The target was the PspA-associated domain-containing protein.

Target sequence: MIIRIMGEGQFDVENVDQDLLQKYDNQVEDAVNAGNEEAARTALKALHEYVTANGKAVADDYLGSSDVVIPFVDATLAEIAELLTGEGFIPDPA

Starting minibinder sequence: SAEQEAQIMERLKALAAEFEAFASQAPPSPELEKLKAKHKEFVHIMTNKEYKSIGEALDLLDAFEFLLMKLKKKVRRAQ

Folding the sequences together gives this model.
């Protein structure tokens, strides 16, 4: 699975802990649903840090699409919500 | 580079065609109307090269494609 972090590029997350990835995703969704902008931005930053630290960076000359798009680290609550579309960024496994 | 921009424009063309095919057959919804508006803005930015870098162009392409994919999934699940 390829995740694009807007402003940062693409990361291959095939070999990361998928349950932990989903937990970070759920924290963003929960904060956005609560309307808590500070919690949402903190959770988004944690998701960014997890993906960048544990994923494999894709070369920047790769022009292919991504399975998931995560907004800029400094995205507003509205911008985060637009990409969630009432769900998390990461598709559920089942 | 001019080669990277050409590949980006090929992705834009394919994605725009995919959106128009989906939008013509999808049931009416507030989500579809939002995506139509984003499509107009997206196509304008890409065709007029109003992006600041190749990275930004790819961000926009992937973001629109991601939103289209999510709406397609939602429509499929509702049927």
């Amino acid at each position: 699975m390829i995740i694009r972090i807007m402003g940062e590029g693409q990361f291959d997350v095939e070999n990361v802990d998928q349950d932990l990835l989903q937990k970070y995703d759920n924290q963003v969704e929960d904060a956005v649903n609560a309307g808590n902008e500070e919690a949402a931005r903190t959770a988004l930053k944690a998701l960014h840090e997890y993906v960048t630290a544990n994923g494999k960076a894709v070369a920047d000359d790769y022009l292919g699409s991504s399975d998931v798009v995560i907004p800029f680290v400094d995205a507003t609550l509205a911008e985060i919500a637009e990409l969630l579309t009432g769900e998390g960024f990461i598709p559920d496994p089942a | 580079s001019a080669e990277q921009e050409a590949q980006i424009m090929e992705r834009l063309k394919a994605l725009a065609a995919e959106f128009e095919a989906f939008a013509s057959q999808a049931p009416p919804s507030p989500e579809l109307e939002k995506l139509k508006a984003k499509h107009k803005e997206f196509v304008h930015i890409m065709t007029n090269k109003e992006y600041k870098s190749i990275g930004e162009a790819l961000d926009l392409l992937d973001a629109f494609e991601f939103l289209l994919m999510k709406l397609k999934k939602k429509v499929r699940r509702a049927q």

All structures and outcomes described here were predicted by computation, and none was measured in an experiment.

The first step made the binder edits Arg11Gln, Leu67Val and Lys70Met, and the variant ranked far lower than the starting design. Arg11, in helix 1, had hydrogen-bonded to the backbone of target Leu63. In helix 3, Leu67 had rested against target Leu83, while Lys70 had bonded to target Thr85 and the backbones of Leu83, Leu84 and Gly88. Methionine cannot donate such bonds, a plausible cost, but the variant could not be placed reliably on the target. The starting design remained the parent sequence, the best so far and the basis for further edits.

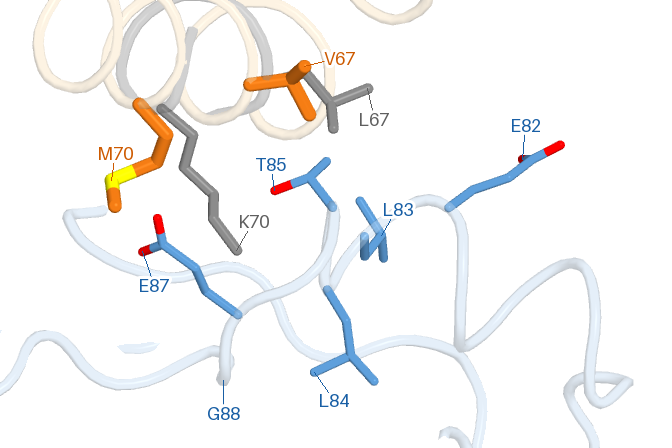
Lys70Met and Leu67Val overlaid on the earlier pose near target Leu83, Leu84, Thr85 and Gly88, with old side chains gray, new ones orange and target residues blue. In every panel, a dashed line is a polar contact in that particular model; the text goes by what most predictions agree on, which may be fewer bonds.

Gln4Glu, Leu58Val and Lys70Gln together came out far behind. Glu4 still lay against target Leu63, but binder residue 58 exchanged that hydrophobic partner for target Arg4. Gln70 only grazed the target residues that lysine had bonded, suggesting that a shorter, neutral amide was a poor substitute for an ammonium group among backbone oxygens.

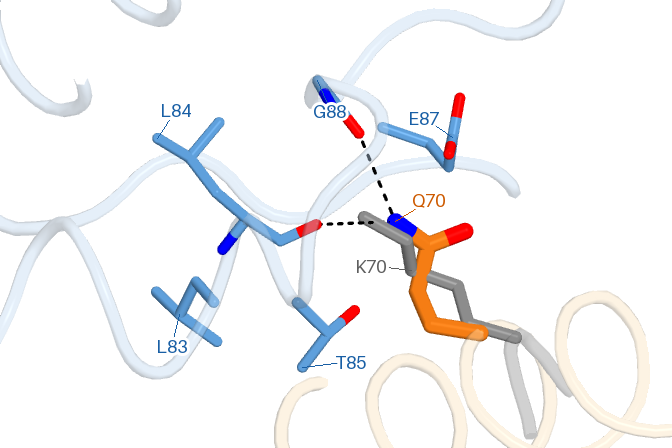
Lys70Gln beside target Leu83, Leu84, Thr85 and Gly88.

With Gly55Glu and Phe66Tyr, both in helix 3, the design ranked higher. Tyr66 kept the ring's contacts with target Asp67, Val68, Val69 and Phe89, reached Leu83, and added a hydrogen bond to the Phe89 backbone, which its hydroxyl made possible. Glu55 settled against target Gly7, whereas glycine had only brushed Arg4. Either edit could have supplied the gain, and both entered the parent sequence.

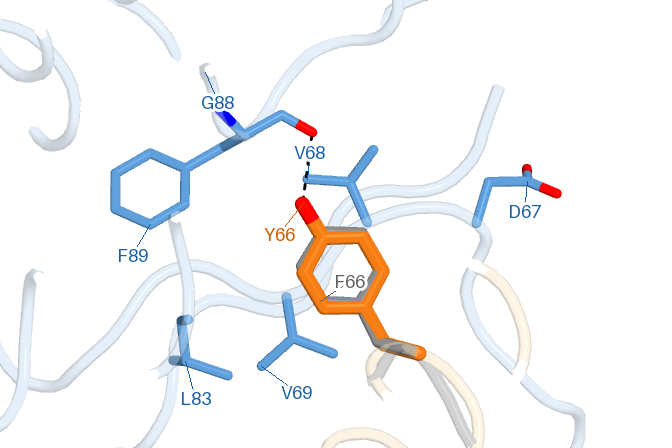
Phe66Tyr among target Asp67, Val68, Val69, Leu83 and Phe89.

The pair Lys38Trp and Leu58Phe was predicted to be harmful. Tryptophan in helix 2 gave up the salt bridge to target Glu82, and Phe58 scarcely met target Leu63. Binder Gln7 also lost its packing on that leucine, and Arg11 its bond to the backbone, so the larger ring may have disturbed its neighbors.

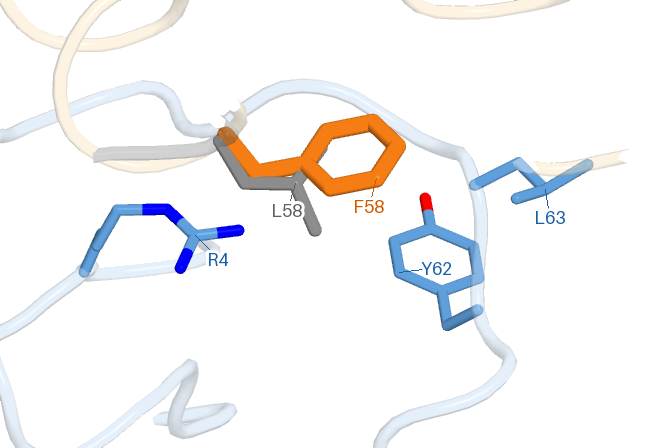
Leu58Phe near target Arg4, Tyr62 and Leu63.

Next came Arg11Asn with Arg77Glu, a combination that was inferior by the score. Arg11 had bonded to the backbone of target Leu63 and lain along Ser65, whereas the shorter asparagine hardly reached Leu63. Binder Arg77 had been only marginally in touch with target Glu87 in this parent sequence, making position 11 the likelier cause, although the charge reversal may have contributed.

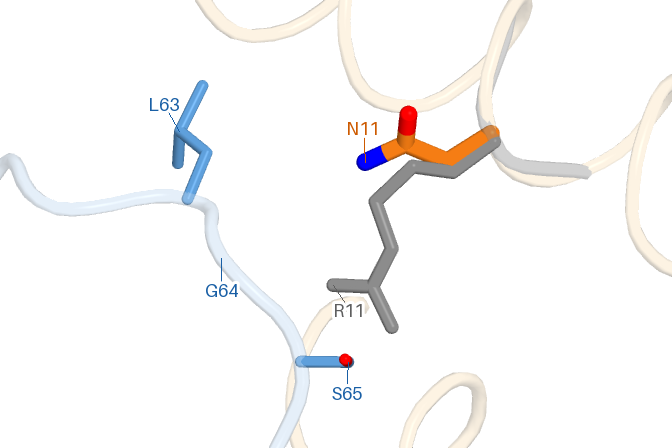
Arg11Asn beside target Leu63, Gly64 and Ser65.

Gln4Lys and Ala6Lys, in helix 1, came out ahead and were carried forward. Binder residue 4 leaned on target Leu63 both before and after, and residue 6 had no stable partner in either form, so the contacts did not explain the gain. Added positive charge might have suited the nearby target Asp60 and Asp61.

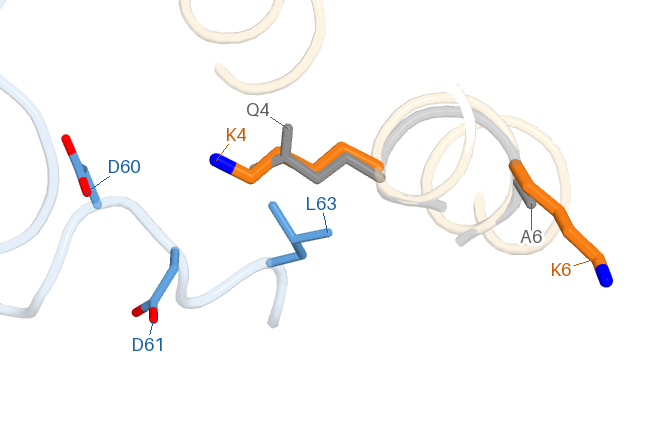
Gln4Lys and Ala6Lys with target Asp60, Asp61 and Leu63.

A step combining Lys4Met and Lys70Ile ranked much lower. Met4 preserved the contact with target Leu63. Ile70 lay against target Leu83 and Thr85 but made none of lysine's hydrogen bonds, and binder Tyr66 lost its packing against target Phe89. Hydrophobic contact apparently could not replace the polar network, although the charge at position 4 was removed too.

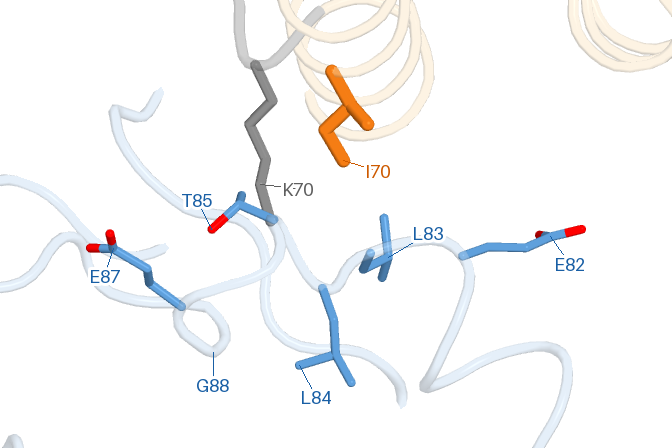
Lys70Ile near target Leu83, Leu84, Thr85 and Gly88.

Gln7Ile, Glu55Leu and Ala63Val were predicted to be harmless but brought no advantage, and the parent sequence was retained. Ile7 still met target Leu63. Leu55 stayed against target Gly7 without glutamate's bond to the Glu8 backbone, while Val63 reached target Met6. These binder positions seemed tolerant, unless gains and losses had canceled.

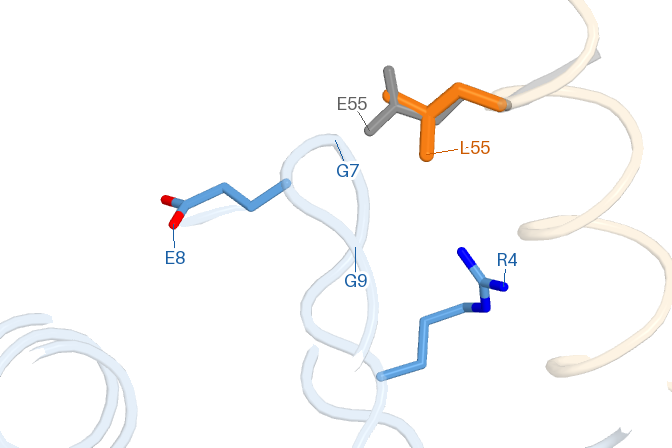
Glu55Leu beside target Arg4, Gly7, Glu8 and Gly9.

The variant bearing Pro30Glu and Phe42Leu in helix 2 and Leu68Phe in helix 3 was superior by the score and became the parent sequence. None of these positions made lasting contact with the target, before or after. The benefit may have arisen within the binder, through helix stability or packing between helices, but the interface offered no explanation.

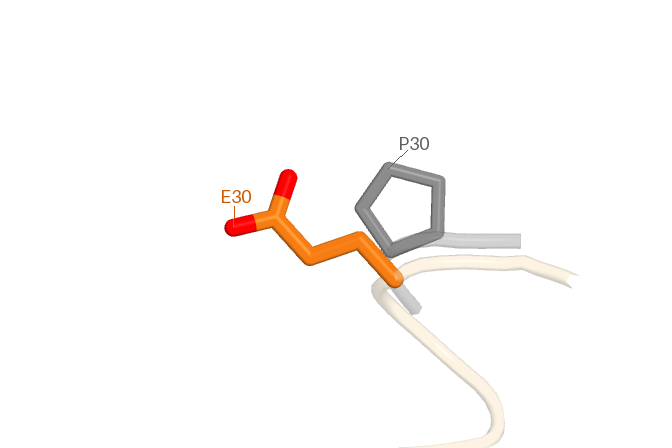
Pro30Glu, with no target residue close enough to be drawn.

Arg11Glu and Lys74Asn put the design far behind, and no dependable arrangement of the complex emerged. Binder Lys74 had lacked a steady partner, but Arg11 had hydrogen-bonded to target Ser65 and the Leu63 backbone. Replacing that long donor with a carboxylate beside an acidic target loop was the more probable cause.

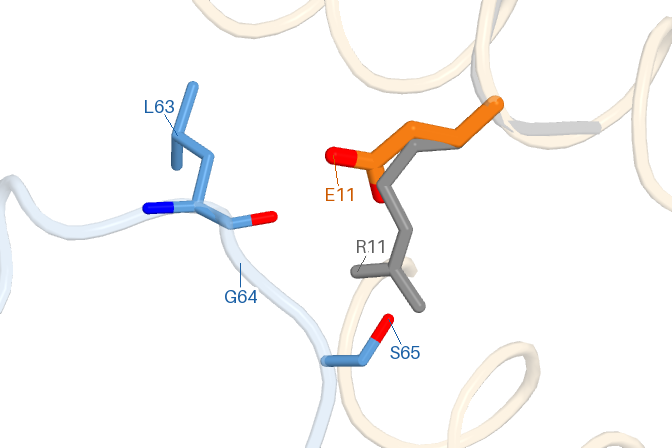
Arg11Glu overlaid on the earlier pose beside target Leu63, Gly64 and Ser65.

Asp59Asn and Glu65Gln, each turning an acid into its amide, left the ranking about level and were not adopted. Asn59 remained against target Met6 but lost the salt bridge to Arg4 and the bond to the Gly7 backbone. Gln65 no longer bonded to target Ser65. These polar contacts thus appeared dispensable, at least when side-chain shape was conserved.

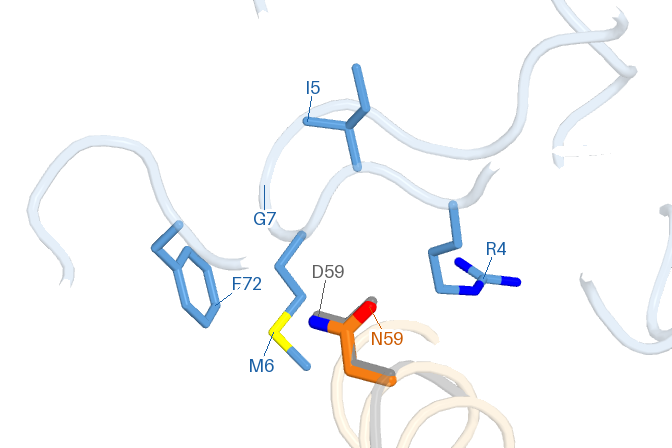
Asp59Asn near target Arg4, Met6 and Gly7.

When Arg11Ile, Asp59Ala and Lys70Arg were introduced, the design ranked far lower. Its position on the target was too uncertain for new contacts to be assigned. Isoleucine and alanine removed the groups that had engaged target Leu63, Ser65 and Arg4. Arginine kept the charge at binder position 70 in a broader, flat group, but its own effect could not be separated from the others.

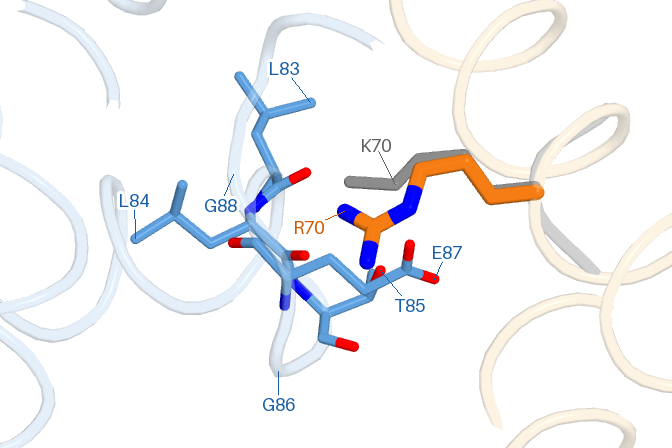
Lys70Arg overlaid on the earlier pose near target residues Leu83 through Gly88.

Glu65Ile with Tyr66Met was markedly inferior by the score. Met66 retained target Val68, Val69 and Leu83 as neighbors but lost Asp67 and Phe89, including the backbone hydrogen bond. Ile65 gave up the bond to target Ser65. Because that loss had been tolerated with Gln65, removal of the aromatic side chain was the more likely explanation.

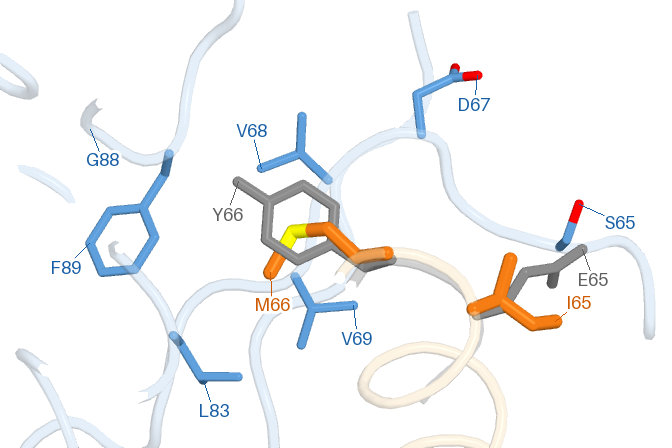
Tyr66Met and Glu65Ile with target Ser65, Asp67, Val68, Val69 and Phe89.

Taken together, Arg11Met, Glu31Val and Leu67Arg were predicted to be very harmful. Arg67 kept contact with target Leu83 and formed a salt bridge to Glu82, but binder Lys38 lost its own bridge to that residue. Met11 made no hydrogen bonds and only skimmed target Leu63, and Val31 lost a faint contact with target Thr85. The new ion pair seemed merely to replace an old one, leaving the loss of Arg11 uncompensated.

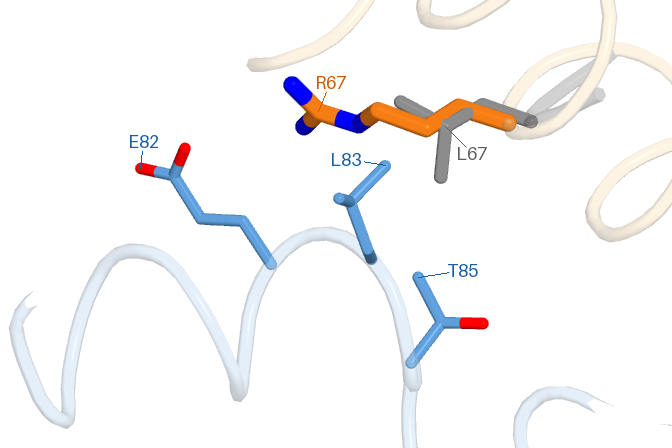
Leu67Arg beside target Glu82, Leu83 and Thr85.

Glu65Tyr and Leu67Trp placed large aromatic groups on helix 3 and came out well behind in the prediction. Tyr65 rested on target Ser65 instead of bonding to it. Trp67 kept the contact with target Leu83 and added packing and a backbone hydrogen bond at Glu82. The contacts did not account for so large a drop, and a fuller-looking interface was no guarantee of a higher rank.

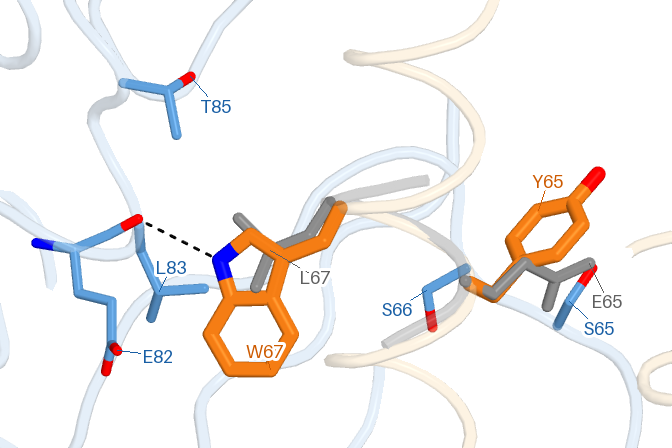
Leu67Trp and Glu65Tyr near target Ser65, Ser66, Glu82 and Leu83.

After Ala63Ile and Met69Phe, the design ranked much lower. Binder Ile63 reached target Met6, while Phe69 lost methionine's slight contact with target Asp67. Binder Asp59 parted from target Met6, and Glu55 from target Gly7 and Glu8. Since valine had been tolerated at position 63, isoleucine may have exceeded the available room, although Phe69 could equally have been responsible.

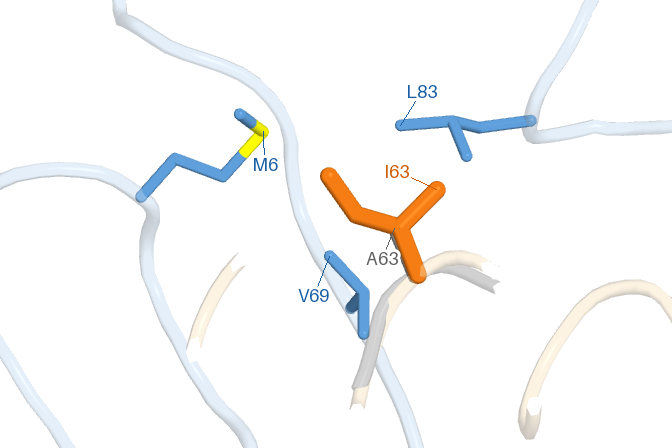
Ala63Ile among target Met6, Val69 and Leu83.

Leu58Met and Tyr66Ile gave a variant that was far inferior by the score. Met58 maintained contact with target Leu63. Ile66 still met target Asp67, Val68 and Val69, but no longer Leu83 or Phe89. As with methionine at this position, a side chain without ring or hydroxyl seemed unable to span from the target strand to Phe89.

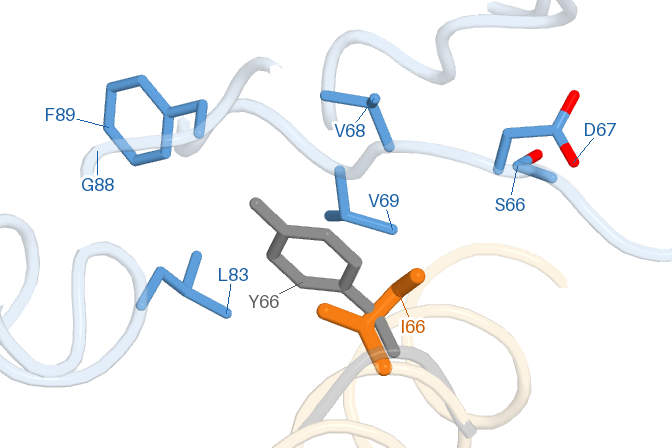
Tyr66Ile with target Asp67, Val68, Val69, Leu83 and Phe89.

The edits Glu55Asp and Leu58Glu were predicted to be strongly harmful. The shorter Asp55 lost its contacts with target Gly7 and Glu8. Glu58 left target Leu63 for a salt bridge with Arg4, and binder Arg11 lost its bond to that leucine's backbone. The ion pair apparently did not repay the disruption around target Leu63.

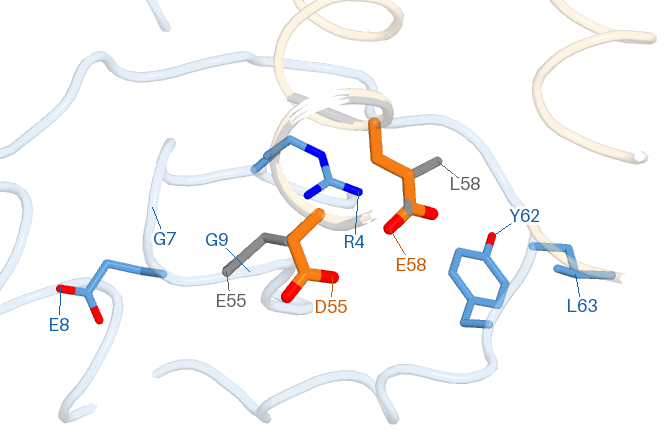
Glu55Asp and Leu58Glu near target Arg4, Gly7, Glu8 and Leu63.

Arg11Lys, Glu31Lys and Lys74Thr came out far behind, with the binder modelled in a different pose. Lys11 bonded to target Gln10 and the backbones of Tyr62 and Gly64, and sat close to the like charge of target Arg4. Binder residues 31 and 74 made no stable contact. Positive charge alone seemed insufficient to reproduce arginine's hold on target Leu63 and Ser65, though the accompanying edits may have influenced the shift.

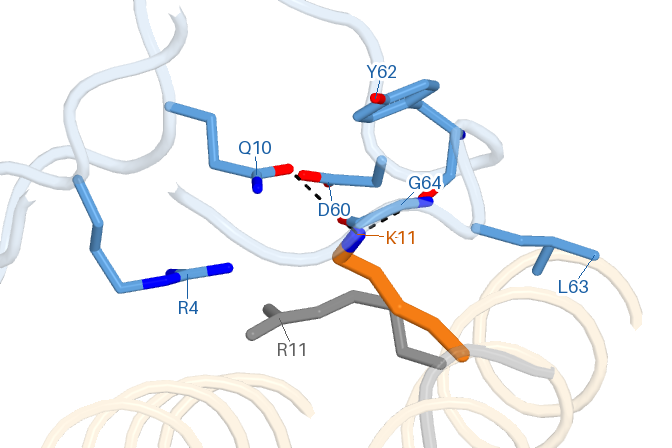
Arg11Lys, with the old binder overlaid on the new pose, near target Arg4, Gln10, Tyr62 and Gly64.

The best design overall was therefore the parent sequence carrying Gln4Lys, Ala6Lys, Pro30Glu, Phe42Leu, Gly55Glu, Phe66Tyr and Leu68Phe. It ranked far higher than the starting design, and its interface was predicted with confidence.

Final sequence: SAEKEKQIMERLKALAAEFEAFASQAPPSEELEKLKAKHKELVHIMTNKEYKSIEEALDLLDAFEYLFMKLKKKVRRAQ

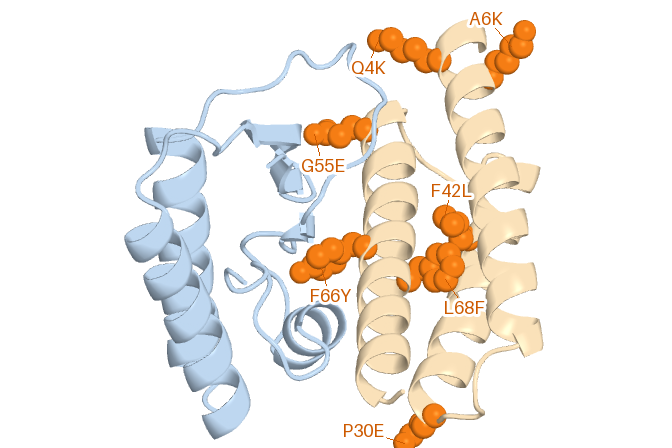
The final complex, with the target pale blue, the binder pale orange and side chains that differ from the start shown as orange spheres.

The predictions favored a binder anchored by Arg11, Tyr66 and Lys70, an inference drawn from edits that always came in groups. Position 11 called for arginine's long hydrogen-bond donor at target Leu63 and Ser65. Position 66 called for an aromatic ring spanning target Asp67, Val68, Val69 and Phe89, probably best with a hydroxyl for the Phe89 backbone. Position 70 called for lysine, bonding to target Thr85 and the surrounding backbone. In support, the higher-ranked designs kept binder Leu58 against target Leu63, Leu67 against target Leu83, Lys38 paired with target Glu82, and the never-edited Asp62 paired with target Arg4. Binder positions 7, 55, 59, 63 and 65 accepted some substitutions. The changes to avoid, according to the predictions, were replacing the anchors, even with residues of the same charge, and exchanging the interface leucines for smaller, charged or bulky aromatic side chains, even when these offered a new contact.